The target is an HTH cro/C1-type domain-containing protein from Microbacteriaceae. Its binding site spans several helices and the adjoining loops, a surface rich in charged and polar side chains.

Target sequence: MADDRTPAQKIVGKRISALRAERHISQQDLGELADIHFTNIGKIERGEVNPTLVTLLRIAVALEVDVGELIQGLSAEALPSKTHKITVSELIAARAKGSPV

The starting design, a 92-residue minibinder: MDKKLVKRILKEMHDKAVEFVDEMEAKGASEKQINNLDLAHDKISIFLAKNGVEGADKFIDDLVKEFKAKGMKLSPELLKFLKEVRKILKSQ

Modelled complex:
């Protein structure tokens, strides 16, 4: 069912869930530590909401990890569906040539 | 304990929890029913992180008894989730 294009929210939520379980604390415990209601912790861990940067930082501080650990390695595959667009490298290359060969 | 195995099981179990909560939400399940599945997932995850896989089936049995003793309704999705967790444990 799931493919390799899981949205960033689901990836980050899954990491939070694993880090929390490794520390042997409940969702309610994490919510208290991060000042986030525990039902919102559940939604974040399931990837149902897109947490703000500050919310992620609160969670990272509560778990005693670098916030980068929550988002590291996210790639274009973690973005929602996209329209066709060129990369910055493609744009730069196109501008250097001036016209098609 | 085999920490790599436990981490793999936690990831697989999390994927199943998301799958069944998505089904519950699509069917209009109450927040209470969803929270009960989250609670089961949460307790099993903590058990595995502390103890590894040894005793996990018995822990799940005891957890179900605890839920029933507290008067909690065990939704079909929660029961399916627990069945999938046992499959994940057995496949290791």
């Amino acid at each position: 069912m799931a493919d390799d294009r899981t949205p960033a929210q689901k990836i980050v939520g899954k990491r939070i869930s694993a880090l929390r379980a490794e520390r042997h604390i409940s969702q309610q415990d994490l919510g208290e530590l991060a000042d986030i209601h525990f039902t919102n912790i559940g939604k974040i861990e399931r990837g149902e909401v897109n947490p703000t940067l500050v919310t992620l930082l609160r969670i990272a501080v509560a778990l005693e990890v670098d916030v980068g650990e929550l988002i590291q390695g996210l790639s274009a595959e973690a973005l929602p569906s996209k329209t066709h667009k060129i990369t910055v490298s493609e744009l730069i290359a196109a501008r250097a040539k001036g016209s098609p060969v | 304990m085999d920490k790599k195995l436990v981490k793999r099981i936690l990831k697989e179990m999390h994927d199943k929890a998301v799958e069944f909560v998505d089904e519950m939400e699509a069917k209009g399940a109450s927040e209470k029913q969803i929270n009960n599945l989250d609670l089961a997932h949460d307790k099993i995850s903590i058990f595995l992180a502390k103890n590894g896989v040894e005793g996990a089936d018995k822990f799940i049995d005891d957890l179900v008894k605890e839920f029933k003793a507290k008067g909690m309704k065990l939704s079909p999705e929660l029961l399916k989730f627990l069945k999938e967790v046992r499959k994940i444990l057995k496949s290791q």

The binder's first helix runs past target K14, E22, E45 and R46, while its second meets target R20 and the loop from H24 to S26. All structures and binding effects described here are computed, and none has been measured. Each round mutates the best design so far, called the reference, and is judged against it.

Round 1 tries K11→W/D42→H/K50→Y. Set against the reference, this variant is predicted to be a far weaker binder. In the reference, binder K11 on helix 1 rests against target K14. On helix 2, binder D42 forms a salt bridge with target R20, and binder K50 lies against target H24. The variant cannot be placed reliably on the target. Added bulk or the lost negative charge could be responsible, but the three mutations cannot be separated.

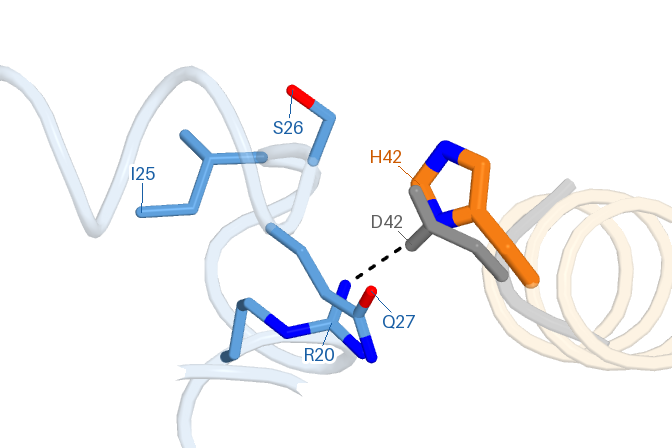
Binder D42→H, with the old side chain in gray, the new one in orange, and target R20, I25, S26 and Q27 in blue. In every panel, a dashed line is a polar contact in that particular model; some don't hold up in repeat predictions, and the text doesn't count them.

Round 2 tries L10→R, and the model says it greatly weakens the interface. Binder L10, on helix 1, only grazes target A21, yet with arginine no dependable complex emerges. A long, charged side chain probably fits poorly beside that small nonpolar residue, or disturbs the binder's own packing.

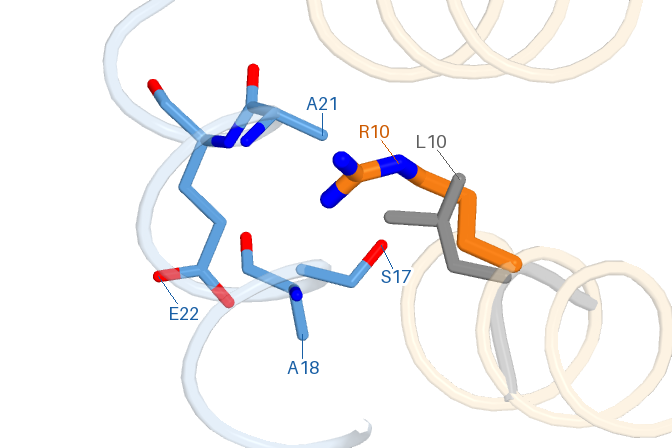
Binder L10→R, overlaid on the reference pose near target S17, A18, A21 and E22.

Round 3 brings D42→T, and its predicted consequence for complex formation is a large loss. Besides pairing with target R20, the aspartate touches target S26 and hydrogen-bonds to the backbone of target Q27. With threonine, the binding arrangement becomes uncertain, which suggests that the starting design leans on these contacts.

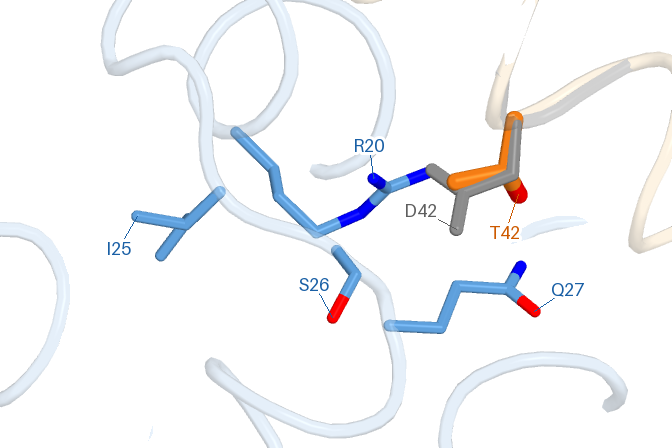
Binder D42→T, overlaid on the reference pose near target R20, I25, S26 and Q27.

Round 4 combines V21→D/I46→N/K50→Y. The thing to know about this set is that it sharply weakens the modelled interaction. Binder V21 sits against target R46, binder I46 covers target H24, I25 and S26, and binder K50 also meets target H24. The variant finds no convincing placement. Making two nonpolar contacts polar is a plausible cause, although the tyrosine may contribute.

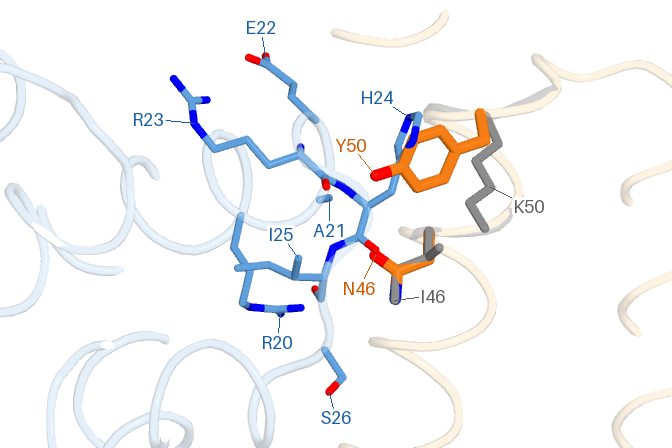
Binder I46→N/K50→Y, overlaid on the reference pose beside target R20 through S26.

Round 5 tries K11→L. Compared with the reference, the variant is predicted to bind far more strongly. Leucine lies against target K14 just as lysine did, but without bringing two positive charges together, so it probably keeps the packing and sheds the repulsion. A backbone hydrogen bond between binder A49 and target H24 disappears along the way. This variant becomes the reference.

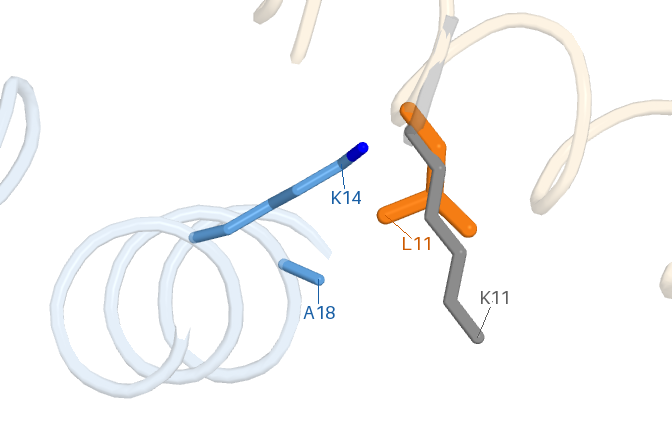
Binder K11→L beside target K14 and A18.

Round 6 makes E31→D/D42→T/A49→H, all on helix 2, and the model says the interface is much weaker. Binder position 31 loses its faint touch on target T39, binder T42 holds target R20 by a hydrogen bond in place of the salt bridge, and binder H49 reaches beyond target A21 to E22. New contacts form with target Q27, F38 and R46, but binder K7 loses its salt bridge to target E22, and packing on target E45 and S26 is lost too. The losses seem to outweigh the gains.

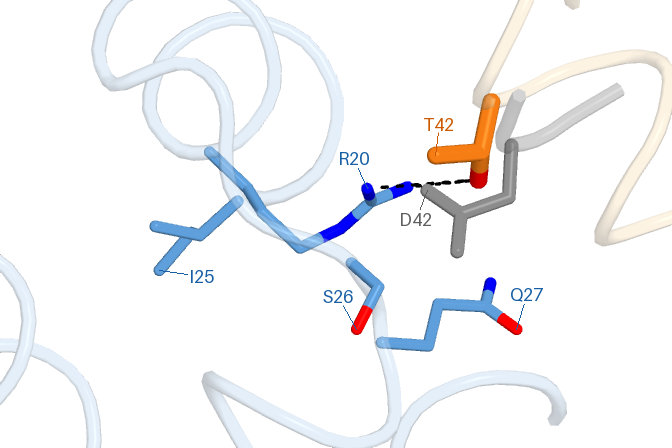
Binder D42→T with target R20, I25, S26 and Q27.

Round 7 introduces E25→K/A49→H/E77→A, and the computed result for binding is a loss. On helix 1, binder K25 turns a like-charge encounter with target E48 into a salt bridge. Binder position 77, on helix 4, makes no lasting target contact. Binder H49 spreads from target A21 onto E22 and H24, and binder K7 again loses target E22. Both variants with this histidine break that bridge, so the ring may be crowding it out.

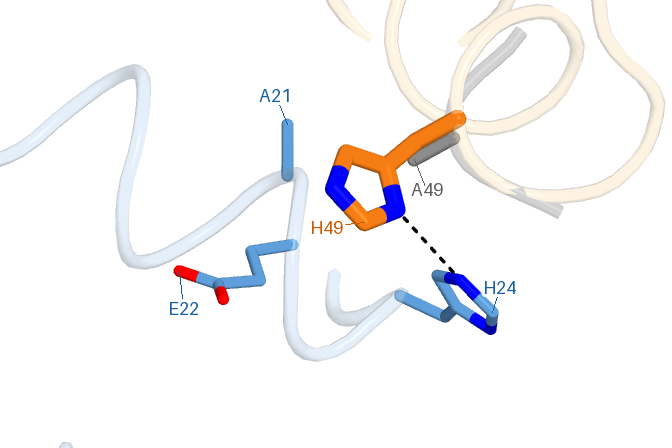
Binder A49→H with target A21, E22 and H24.

Round 8 tests A49→G. What matters here is that the predicted interaction is far weaker. Glycine restores the backbone hydrogen bond to target H24 but lacks the methyl group that rested on target A21. New packing of binder L10 on target A21 and binder H14 on target S17 does not compensate. Glycine's flexibility may also loosen helix 2.

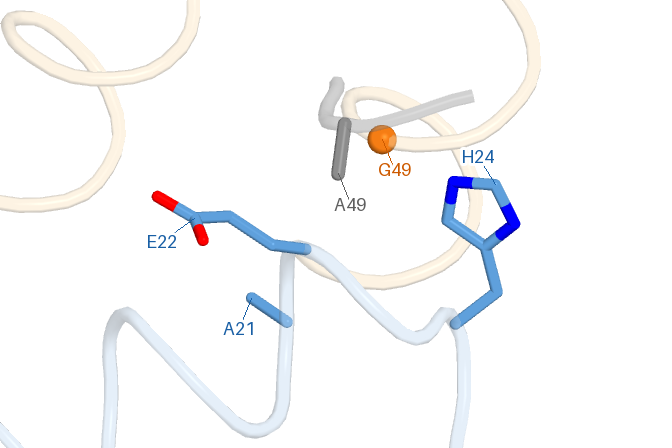
Binder A49→G with target A21, E22 and H24.

Round 9 tries L37→F/D42→T/V64→A. Set against the reference, this variant is a stronger binder in the prediction. Binder positions 37, on helix 2, and 64, on helix 3, have no persistent target contact before or after. Binder T42 hydrogen-bonds to target R20 and stays against target S26, giving up the salt bridge and the bond to target Q27. Binder E31, N35 and D38 now settle against target T39, F38 and Q27 respectively, while binder I46 leaves target S26.

D42→T fared badly in two earlier settings, so its effect appears to depend on context. Its companions may change how helix 2 sits, but none of the three can be credited alone. All are carried into the new reference alongside K11→L.

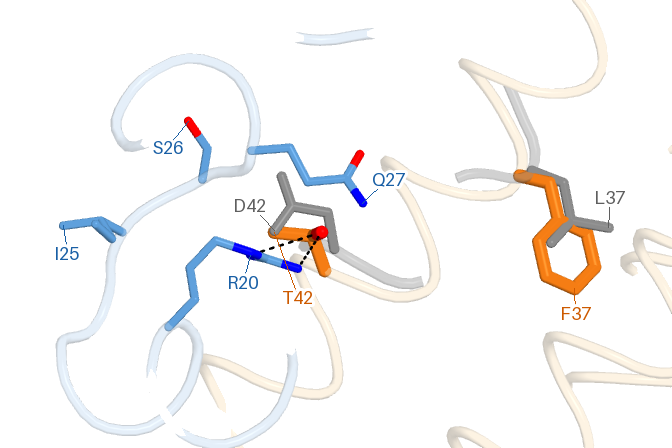
Binder L37→F/D42→T, shown with target R20, I25, S26 and Q27.

Round 10 makes L10→R/G55→K/D57→E, which the model says severely weakens the interface. Binder L10 rests on target A21 in this reference, whereas binder G55, in a loop, and D57, on helix 3, make no steady contact. No trustworthy complex is obtained. Round 2 makes the arginine the leading suspect, though replacing a loop glycine could also strain the fold.

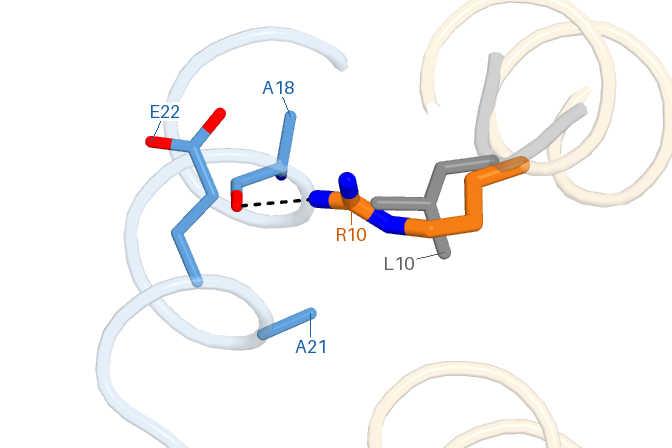
Binder L10→R near target A18, A21 and E22.

Round 11 brings H14→F, and the expected effect on complex formation is a large loss. Binder H14, on helix 1, nestles against target K14 and E45 and hydrogen-bonds to target S17 and the backbone of target E45. Phenylalanine offers a ring but can make neither bond, which may be why the variant has no clear binding position.

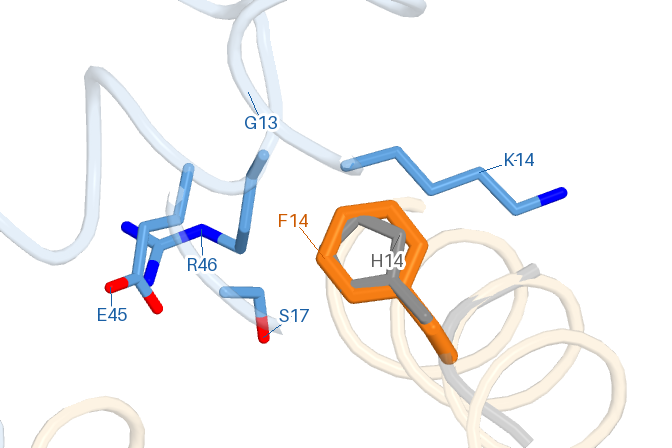
Binder H14→F among target G13, K14, S17, E45 and R46.

Round 12 combines L11→E/D15→S/E31→D. The point to take is that this greatly weakens the computed interaction. In the reference, target K14 is held by packing from binder L11 and a salt bridge from binder D15, while binder E31 touches target T39. Glutamate could in principle pair with the lysine, but the variant cannot be placed with confidence. Changing both partners at once may be too disruptive.

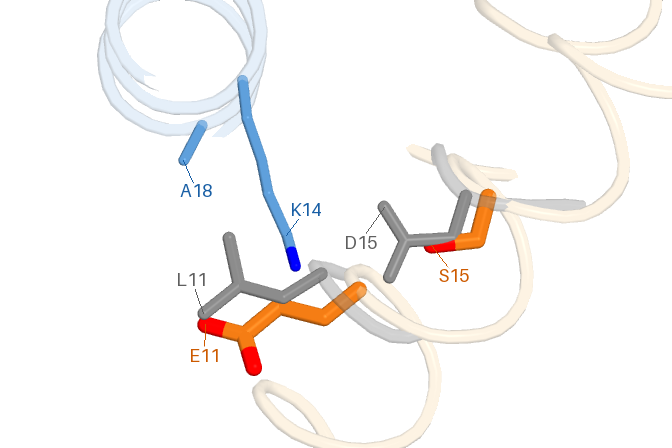
Binder L11→E/D15→S beside target K14 and A18.

Round 13 tries V18→Y. Next to the reference, the variant is predicted to be a much poorer binder. Binder V18, on helix 1, gives target R46 a compact nonpolar surface to lie on. Tyrosine is probably too large for that space, although there is no reliable complex in which to check.

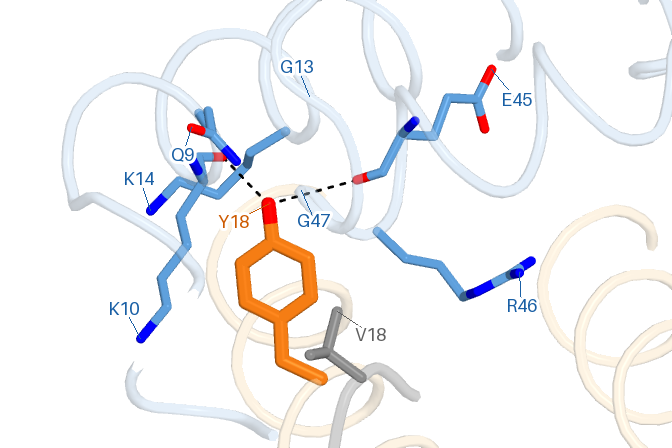
Binder V18→Y with nearby target residues, including K10, K14, E45 and R46.

Round 14 applies L10→R alone to the current reference, and the model says it weakens the interface drastically. Without the leucine against target A21, the binder's placement is once more unresolved. This mutation is therefore enough to cause a loss like that of round 10.

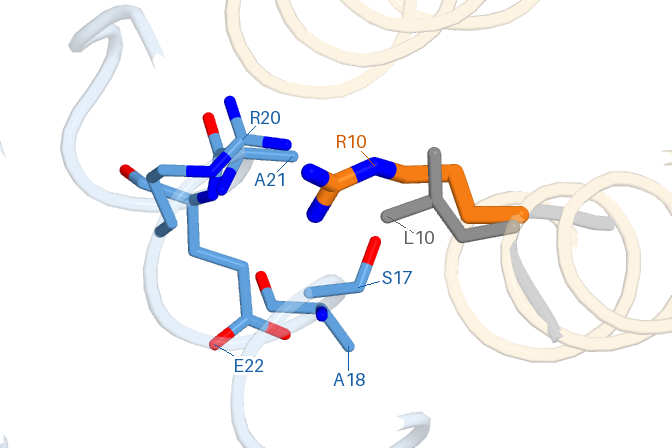
Binder L10→R, overlaid on the reference pose near target S17, A18, R20, A21 and E22.

Round 15 introduces Q33→T, and the predicted consequence for binding is a loss. Neither residue at this position on binder helix 2 keeps contact with the target, so contacts do not explain the result. One possibility is that threonine, branched close to the backbone, suits a helix less well than glutamine.

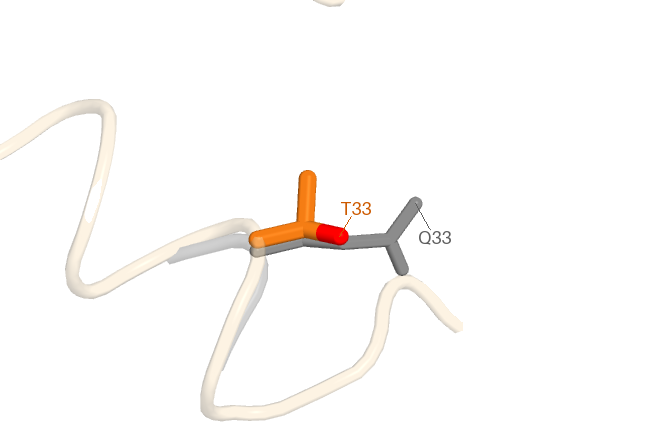
Binder Q33→T, with no target residue close enough to be drawn.

Round 16 makes D38→R/I46→T/K50→R. The thing to know is that the modelled interaction becomes far weaker. Binder D38 touches target Q27 and forms a salt bridge with target R46, so arginine would be expected to turn attraction into repulsion. The other two mutations alter the binder's cover over target H24 and I25. With no credible placement for the variant, the blame cannot be divided.

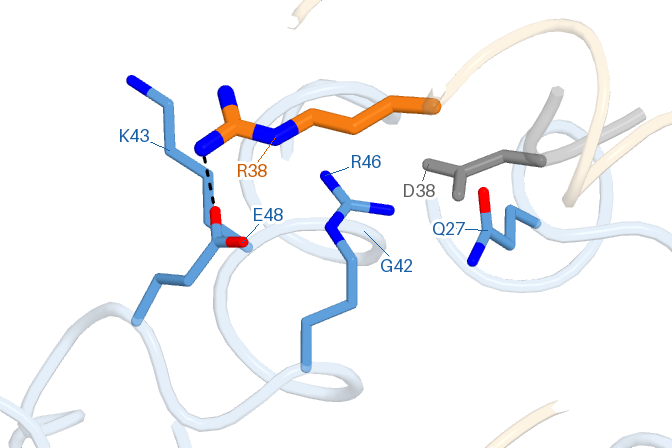
Binder D38→R near target Q27, G42, K43, R46 and E48.

Round 17 tries E25→K/D38→L/L79→V. Against the reference, this variant is computed to bind far more weakly. Binder E25 and D38 both form salt bridges with target R46, while binder L79, on helix 4, has no regular target contact. Lysine might relieve the repulsion between binder E25 and target E48, but removing both acidic partners of the arginine probably costs more. The resulting complex is too uncertain to inspect.

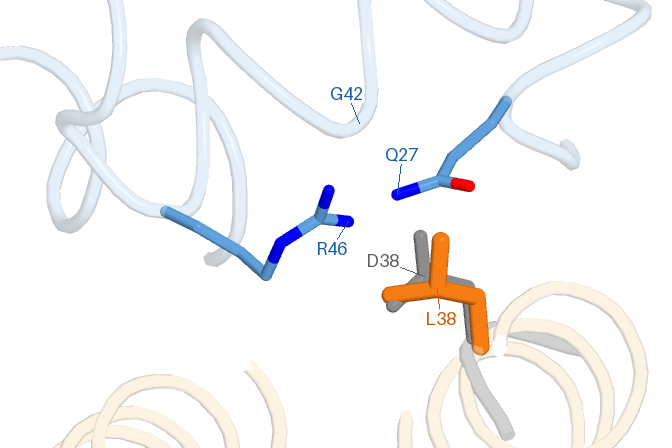
Binder D38→L, overlaid on the reference pose near target Q27, G42 and R46.

Round 18 tests K50→N, and the model says it greatly weakens the interface. Asparagine stays against target H24, as lysine did, and even adds a hydrogen bond to it, while binder K7 loses its packing on target A18. These small shifts do not readily explain so large a drop, but they show that an extra hydrogen bond need not improve a design.

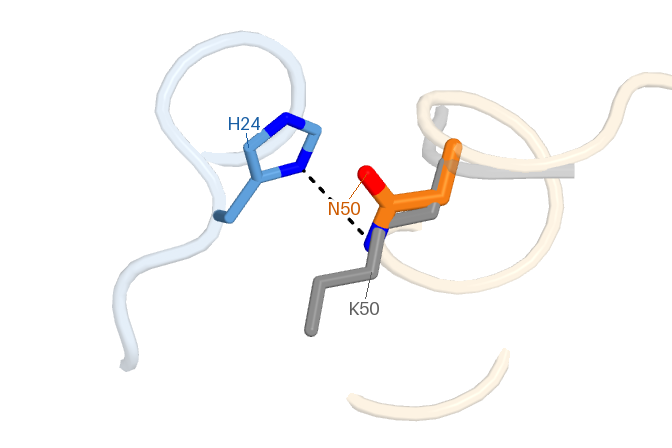
Binder K50→N beside target H24.

Round 19 brings H14→T, and its predicted effect on complex formation is a large loss. Threonine can form hydrogen bonds, but it is probably too short to reach target S17 and E45 and lie against target K14 as histidine does. No reliable arrangement is found. Taken with round 11, this suggests that the position needs both histidine's shape and its polarity.

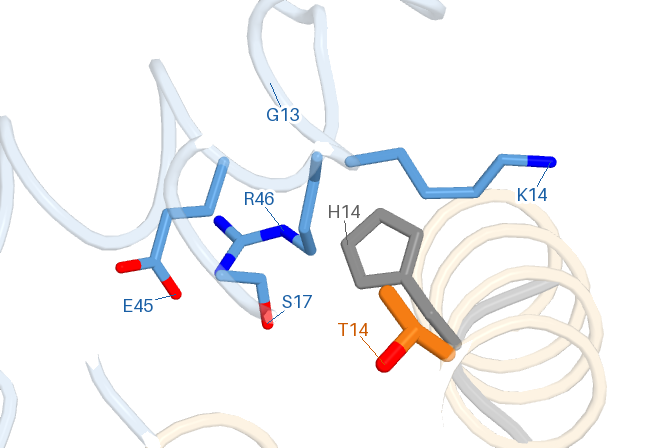
Binder H14→T, overlaid on the reference pose among target G13, K14, S17, E45 and R46.

The best design overall is the one from round 9, carrying K11→L/L37→F/D42→T/V64→A. It is predicted to bind far better than the starting design, and its interface is modelled with confidence.

Final sequence: MDKKLVKRILLEMHDKAVEFVDEMEAKGASEKQINNFDLAHTKISIFLAKNGVEGADKFIDDLAKEFKAKGMKLSPELLKFLKEVRKILKSQ

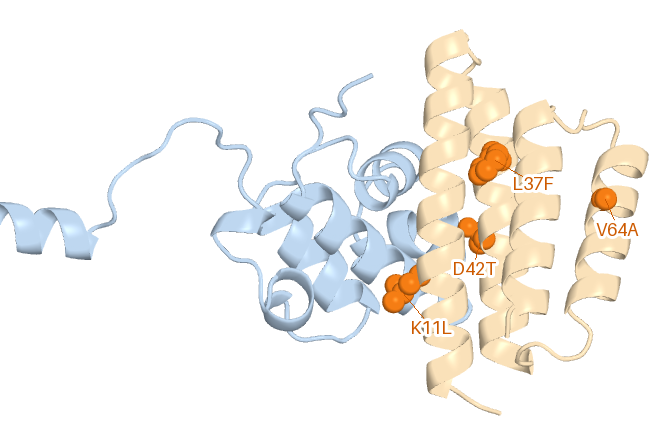
The final complex, with the target in pale blue, the binder in pale orange and the side chains that differ from the start as orange spheres.

On binder helix 1, the predictions favor surrounding target K14 with a nonpolar leucine at 11, an acid at 15 and a histidine at 14 that also hydrogen-bonds to target S17 and E45. Leucine at 11 is the only gain traced to a single mutation. They also favor binder L10 against target A21 and binder K7 paired with target E22. Target R46 appears best served by compact valines at binder positions 18 and 21 and acids at 25 and 38, although only position 18 among these was tested alone.

On binder helix 2, the predictions favor nonpolar I46 and long K50 over the loop around target H24, with alanine at binder position 49. Binder position 42 offers target R20 a polar partner, and threonine is favored there only in the design that also carries L37→F/V64→A. The binder changes to avoid are arginine at 10, phenylalanine or threonine at 14, tyrosine at 18, threonine at 33, glycine and probably histidine at 49, asparagine at 50, and most likely any that strip target R46 of its acidic partners.